Building a nanobody against an exposed leucine on RuvX

The most distinctive feature of this site is a leucine that sits exposed on a loop of the target, the Holliday junction resolvase RuvX from Eubacterium. Around it lie other nonpolar residues, a few charged ones, and a strand edge whose backbone is open to hydrogen bonding. The binder is a nanobody, a single antibody domain that makes most of its contacts through three loops, CDR1 to CDR3. Everything said here about structure and binding was computed, not observed at the bench, and none of it should be taken as an experimental result.

Target, RuvX: MKIMSIDYGDVRTGIAISDIRGILASPLCVIKESYQPKLVDKIIELINENKIEKIVIGLPRNMDGSYGYRCDDCRSLGQAISEKINIDIEFEDERLTTVMAHNILSDNNVRGAKRKQTVDAVSAVMILQSYLDKNR
Starting nanobody: QVQLVESGGGLVQAGGSLRLSCAASGITSSISFMGWYRQAPGKERELVAGIITLIGKPYYADSVKGRFTISRDNAKNTVYLQMNSLKPEDTAVYYCAATLYGDPDKYYWGQGTQVTVSS

Here is the predicted structure of the unmutated complex.
Amino acid sequence: MKIMSIDYGDVRTGIAISDIRGILASPLCVIKESYQPKLVDKIIELINENKIEKIVIGLPRNMDGSYGYRCDDCRSLGQAISEKINIDIEFEDERLTTVMAHNILSDNNVRGAKRKQTVDAVSAVMILQSYLDKNR
Amino acid sequence: QVQLVESGGGLVQAGGSLRLSCAASGITSSISFMGWYRQAPGKERELVAGIITLIGKPYYADSVKGRFTISRDNAKNTVYLQMNSLKPEDTAVYYCAATLYGDPDKYYWGQGTQVTVSS
């Protein structure tokens, strides 16, 4: 089963996909789009191109651990996708993924412009790999 | 051109150990996965172990957990597979595999190294 994860962001949205066996998460791209309807269209193109069968959307938390308006945006993104394509959509808590992604990149000596692009994709990979490992 | 070079295969008695290594060269973007697949005669190639390099997380197939250990040397784009407590069913050609950022369905493969475990 090929699964896509989405790390939805205001300007940049990270995309990762699994292998066909649903074992390994890999970064696919970062979509630079702030307008949700256009973002949805781009995501649907990727779903069709990569033959995706399920989507996992990360749910960010506020600094105090509560779910805020960003979670509503993520749910809205999921609903907008489901209205245009018949696909299973799940949500995954990503409270710690951005902090862990930064720590992982520091440990691996990734720097500069390459670091920024990689950080945006790492969160999506972490979301997907966590999901895949829980559902083995 | 991306090239993967394996070494460390051979013949060993059951219960023994081997260490495989794989060095990558010609890398054009970040490696997203690097690890090992194996293929026994008449069987499909299967994932054994690897590292999801962007997050530093190791993966192990259930059949090798607790016996095999994957590690890497980031400076050399090299991964190592320490294989302990080897069994006859571990006999296969072991292939190093890697994927790159942005093209996760494109696998790069080594030429393979034979591992034979005698009883």

Residues are numbered sequentially along each chain. The exposed leucine is the target's Leu24, and in the starting model four binder residues packed against it: Phe33 from CDR1, Leu47 from the framework, and Ile52 and Tyr59 from CDR2. Nearby, the binder's Ile55 lay on the target's Val125, Met126 and Gln129. Charge pairs ringed this nonpolar center: binder Lys57 with target Asp133, binder Asp62 with target Arg136, and binder Asp105 with target Lys2. In CDR3, Gly102 paired backbone to backbone with the target's Pro27. This was the first template.

The first candidate carried S30R/I52K. Ser30, in CDR1, came only marginally near the target's Lys114, while Ile52 packed on Leu24 and Gln129. Predicted affinity fell sharply, and the template stayed as it was. Neither new side chain could be placed reliably against the target. A likely reason is charge: both mutations add a positive one, at position 52 in place of a nonpolar contact with Leu24, though the pair cannot be separated.

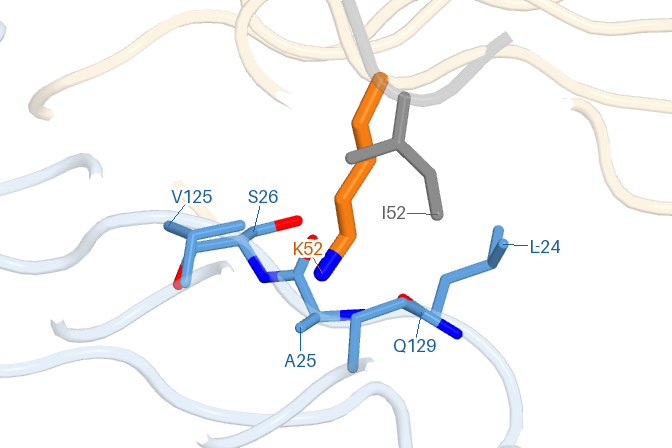
Close-up of I52K, laid onto the earlier design's pose, with the old side chain gray, the new one orange and target residues Leu24, Ala25, Ser26, Val125 and Gln129 blue. Here and below, any dashes link polar atoms that lie close in one sampled model; the description keeps to bonds found in a majority of the models.

Next came S30T/K106N. Ser30 still had only its faint approach to Lys114, and Lys106, in CDR3, had no lasting contact with the target. The pair gave a plain predicted gain and became the new template. Neither Thr30 nor Asn106 settled against the target, and framework Arg72 even lost its hydrogen bond to the target's Asn108. The contacts do not explain the improvement, nor do they show which mutation brought it.

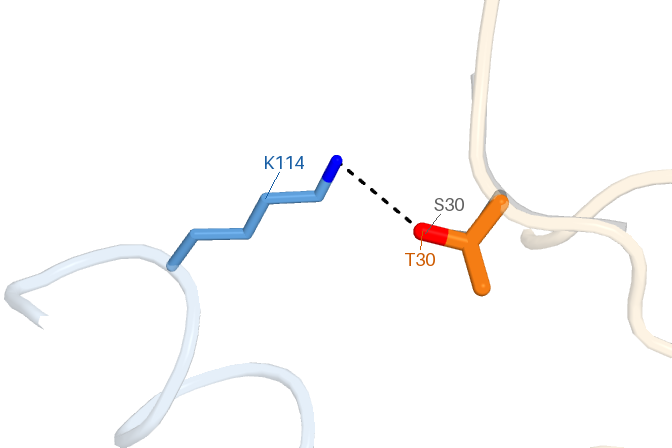
Close-up of S30T, with target residue Lys114 drawn.

T53I changed a CDR2 residue that had made no steady contact. The mutation is predicted to be tolerated, with affinity essentially unchanged, and it was not carried forward. Position 53 now formed a hydrogen bond to Asn108, but through its backbone. The larger nonpolar side chain itself found no partner, which probably explains why it added so little.

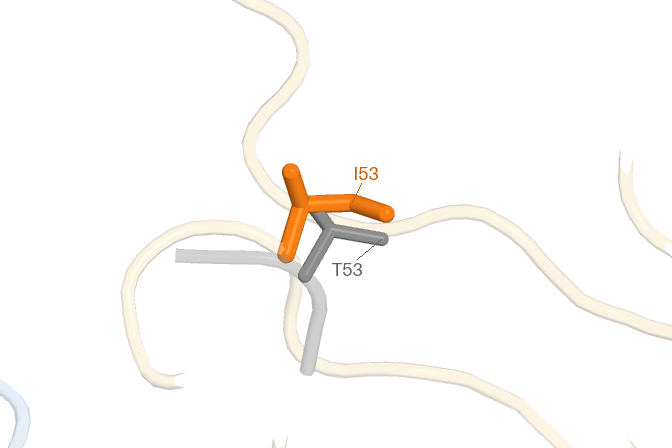
Close-up of T53I, where no target residue is close enough to be drawn.

Y59N/Y101F altered two tyrosines. Tyr59 packed on the target's Ile23, Leu24 and Arg136; Tyr101, in CDR3, packed on Pro27 and Ala121. The combination is predicted to be severely damaging, and the template was kept. The model no longer gave a dependable arrangement for either residue. Asparagine is smaller and more polar than tyrosine, so it would be expected to cover Leu24 poorly, but the part played by Y101F remains unknown.

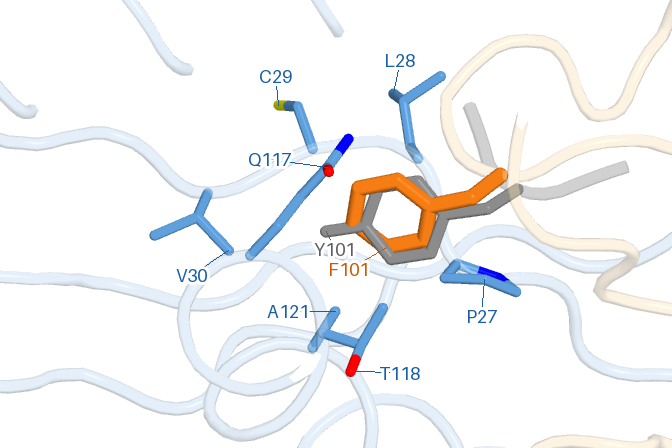
Close-up of Y101F, with target residues Pro27, Leu28, Cys29, Val30, Gln117, Thr118 and Ala121 drawn.

G102R/P104M fell in the CDR3 stretch that runs along the target's strand. Gly102 held the backbone pairing with Pro27, and Pro104 packed on Ile17, Ser26 and Leu28. A large predicted loss followed, so the template did not change. Neither replacement had a trustworthy position in the model. Arginine puts a long, charged side chain where glycine had none, and crowding is a reasonable suspicion, although P104M may have contributed.

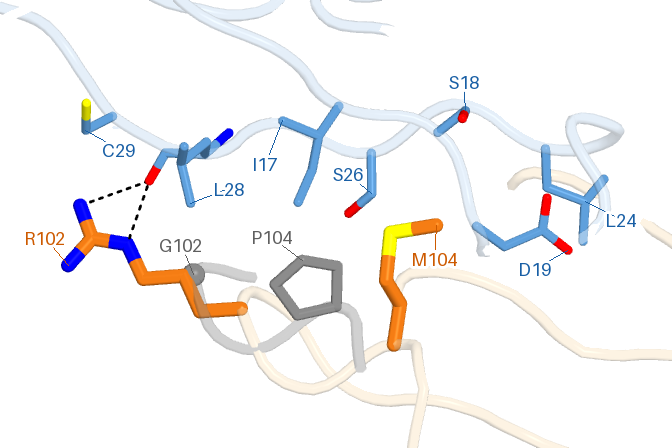
Close-up of P104M and G102R, with target residues Ile17, Ser18, Asp19, Leu24, Ser26, Leu28 and Cys29 drawn.

Y101I tested position 101 alone, where Tyr101 touched Pro27 and Ala121. Predicted affinity dropped steeply, and the tyrosine stayed. Ile101 still packed on Pro27 but no longer reached Ala121. Isoleucine is smaller than tyrosine and not aromatic, yet one lost contact seems a thin explanation for so large a fall.

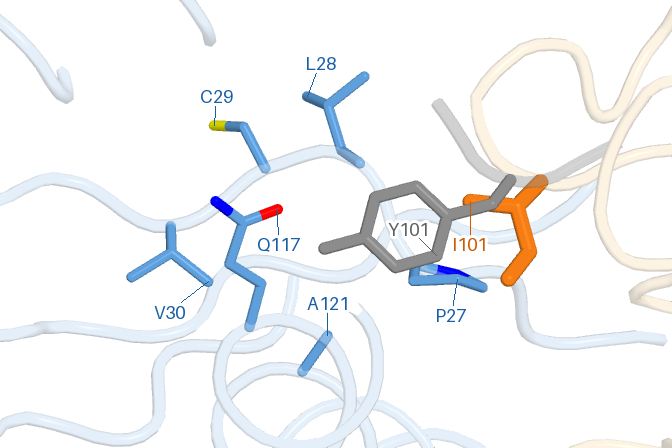
Close-up of Y101I, with target residues Pro27, Leu28, Cys29, Val30, Gln117 and Ala121 drawn.

Y101P put a proline at the same place, again in exchange for the tyrosine that packed on Pro27 and Ala121. This mutation is predicted to be advantageous, by a clear margin, and it entered the template. Pro101 kept Pro27 and gave up Ala121, just as isoleucine had, so that contact cannot be what decides the matter. Elsewhere, the backbones of Gly102 and Tyr60 gained hydrogen bonds to the target's Ser26 and Arg136, while Ser32 lost its packing on Pro27 and Glu44 its salt bridge with Arg21. Proline stiffens a backbone, which may have helped hold CDR3 in a favorable shape.

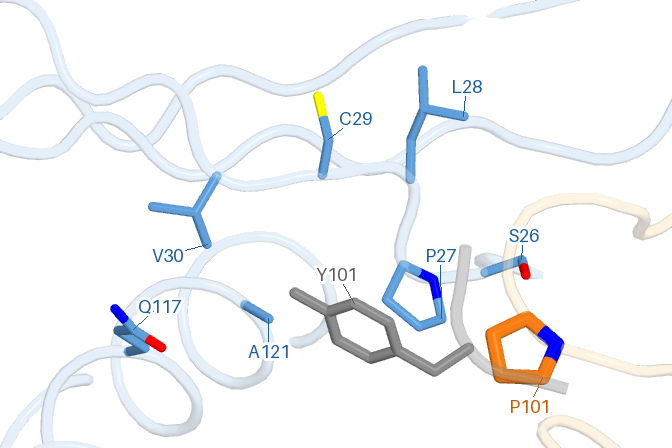
Close-up of Y101P, with target residues Ser26, Pro27, Leu28, Cys29, Val30, Gln117 and Ala121 drawn.

T28I lay in CDR1, at a residue without a steady target contact. Predicted affinity held level, and the template kept its threonine. Ile28 made no steady contact either, so the added nonpolar surface probably had nothing on the target to cover.

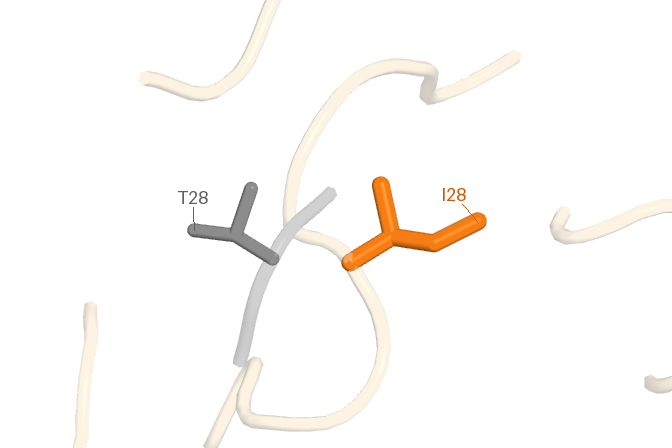
Close-up of T28I, with the old binder laid onto the new pose and no target residue close enough to be drawn.

P101I/P104I replaced two CDR3 prolines. Pro101 packed on Pro27, and Pro104 on Ile17, Ser18, Asp19 and Ser26. The result was a heavy predicted loss, and both prolines stayed. The isoleucines kept all of those contacts, and Ile104 added Leu24, so lost packing is not the answer. What disappeared was the hydrogen bond from Gly102's backbone to Ser26. Perhaps the loop was held less well without its prolines, but the two mutations were not tested apart.

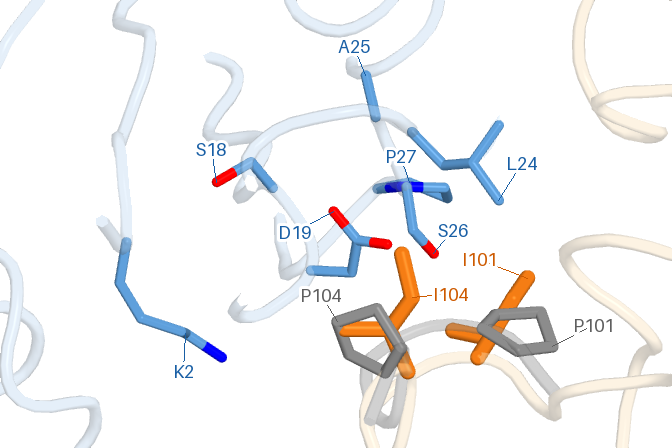
Close-up of P104I and P101I, with target residues Lys2, Ser18, Asp19, Leu24, Ala25, Ser26 and Pro27 drawn.

Y59L/D105N touched two well-connected residues. Tyr59 packed on Ile23, Leu24 and Arg136 and hydrogen-bonded to Arg136. Asp105 formed the salt bridge with Lys2 and, through its side chain, a hydrogen bond to the backbone of Ile20, despite lying near the like-charged Asp19. The pair is predicted to be strongly damaging and was dropped. Leu59 only grazed the target, and Asn105 kept the bond to Ile20 but not the salt bridge. The contacts of Tyr60 and Asp62 with Arg136 went too. A smaller, nonaromatic side chain at 59 and a missing charge at 105 could each be to blame.

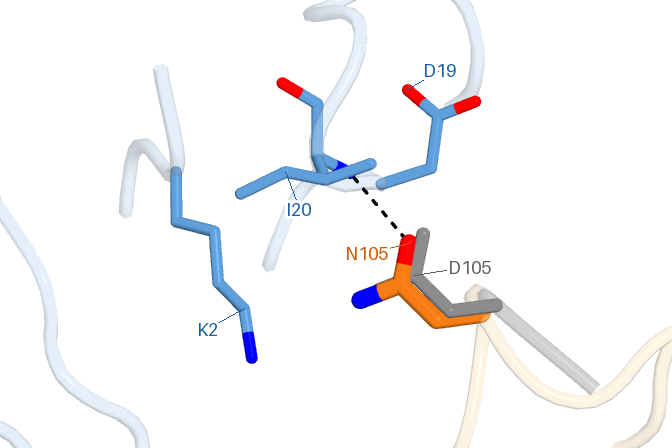
Close-up of D105N, with target residues Lys2, Asp19 and Ile20 drawn.

L54A/L100K paired a CDR2 mutation with one in CDR3. Leu54 packed on Pro27, while Leu100 made only slight contact with Ser26. Predicted affinity rose plainly, and both changes joined the template. Ala54 stayed on Pro27 and also met Val125; Lys100 remained at the fringe near Ser26. The smaller alanine may simply fit better in this spot, though the credit cannot be divided.

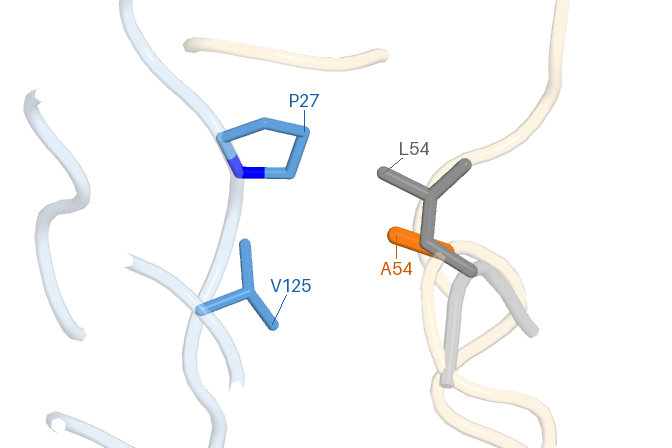
Close-up of L54A, with target residues Pro27 and Val125 drawn.

P104T returned to Pro104, which still packed on Ile17, Ser18, Asp19 and Ser26. It brought a predicted loss, plain but not among the largest, and proline was retained. Thr104 gained a hydrogen bond to Lys2 and kept its packing except on Ser26, to which Ser32 now hydrogen-bonded. The new polar contacts evidently did not compensate; threonine's greater polarity may suit this partly nonpolar surface less well.

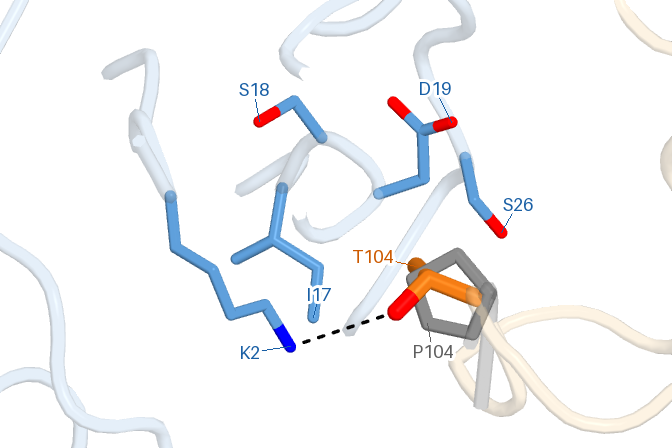
Close-up of P104T, with target residues Lys2, Ile17, Ser18, Asp19 and Ser26 drawn.

G102H/Y107T combined the glycine, whose backbone bonded to both Ser26 and Pro27, with Tyr107, which made light contact with Asp19 and Leu24. Predicted affinity collapsed, and the template was unchanged. No reliable placement emerged for either new residue. Histidine's bulk beside the strand is a plausible cause, but Y107T could share in it.

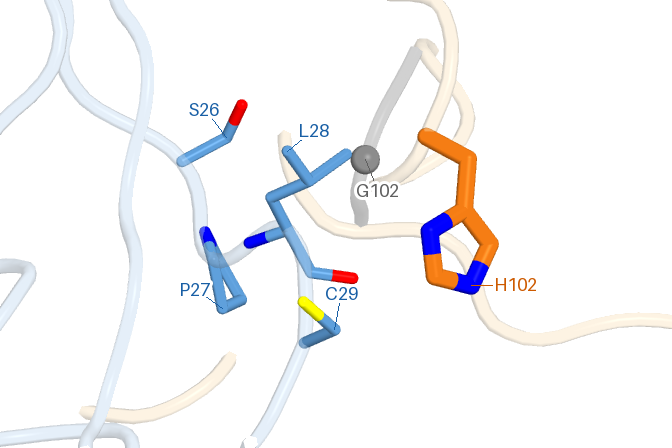
Close-up of G102H, with target residues Ser26, Pro27, Leu28 and Cys29 drawn.

I52T/Y107E joined Ile52, packed on Leu24 and Gln129, with the same lightly engaged Tyr107. The outcome was another large predicted loss, leaving the template in place. Again the model could not settle the new side chains. Threonine is more polar than isoleucine and so a weaker match for Leu24, while glutamate brings a negative charge toward Asp19; either could have done harm.

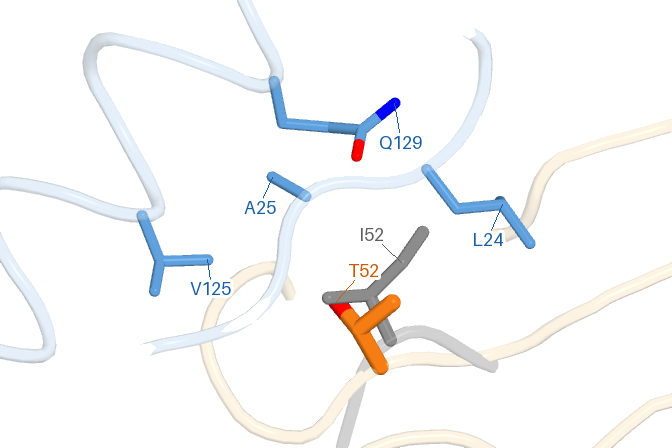
Close-up of I52T, laid onto the earlier design's pose, with target residues Leu24, Ala25, Val125 and Gln129 drawn.

G102V/D103E changed neighbors in CDR3: Gly102, with its backbone bonds to Ser26 and Pro27, and Asp103, which barely met Ser26. The pair is predicted to be highly damaging, and neither mutation was kept. Val102 preserved the pairing with Pro27 and packed on Leu28, but its bond to Ser26 was gone, and Glu103 made no steady contact. Even a modest side chain at 102 may be too much, though D103E was present as well.

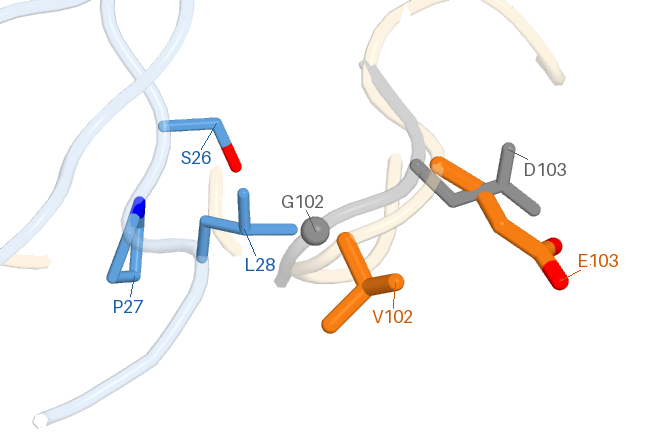
Close-up of G102V and D103E, with target residues Ser26, Pro27 and Leu28 drawn.

F33K replaced the CDR1 phenylalanine that packed on Leu24. Predicted affinity fell drastically, and Phe33 remained. Lys33 had no well-defined position. Here a single mutation exchanged an aromatic, nonpolar side chain for a charged one, and a poor match with Leu24 is the likely reason.

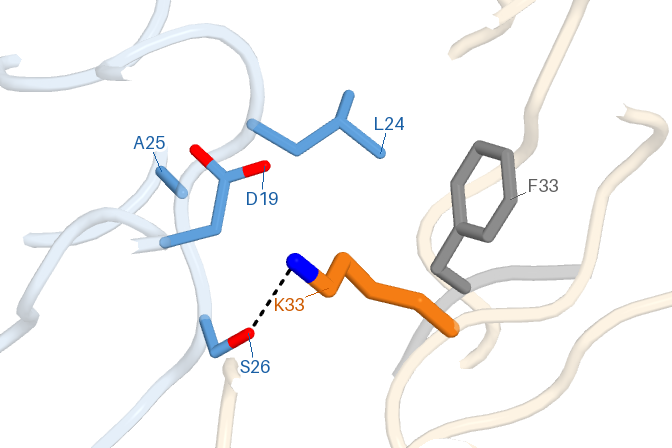
Close-up of F33K, with target residues Asp19, Leu24, Ala25 and Ser26 drawn.

The best design overall was therefore the template set by L54A/L100K, which also carries S30T, K106N and Y101P. Its predicted gain over the starting nanobody is large, and its modelled interface is confident.

Final nanobody: QVQLVESGGGLVQAGGSLRLSCAASGITSTISFMGWYRQAPGKERELVAGIITAIGKPYYADSVKGRFTISRDNAKNTVYLQMNSLKPEDTAVYYCAATKPGDPDNYYWGQGTQVTVSS

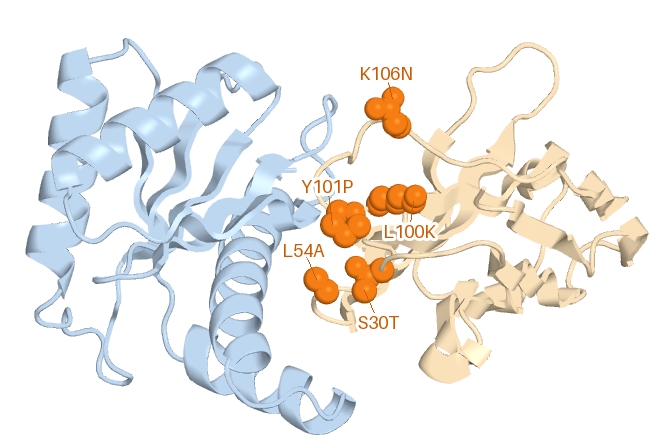
The whole final complex, with the target pale blue, the binder pale orange and the side chains that differ from the start shown as orange spheres.

For this target, the predictions favor a nonpolar cover over Leu24. Position 33 wants an aromatic residue rather than lysine, the clearest case because it was tested alone. Position 52 appears to want isoleucine rather than lysine or threonine, and position 59 tyrosine rather than asparagine or leucine, though those replacements always came with a second mutation. At position 54 a small alanine looks suitable, with the same reservation. In CDR3, proline is favored at 101, where isoleucine alone did badly in place of tyrosine, and at 104, where threonine alone was worse. Position 102 seems to need glycine, whose backbone meets Ser26 and Pro27: arginine, histidine and valine all accompanied large predicted losses, each in a pair. Acidic residues at 62 and 105 suit Arg136 and Lys2, and a lysine at 57 suits Asp133, but only 105 was varied, and never by itself. Positions 28 and 53 tolerated isoleucine without benefit. What to avoid, then, is charge or added polarity facing Leu24, side chains at 102, and the loss of the CDR3 prolines.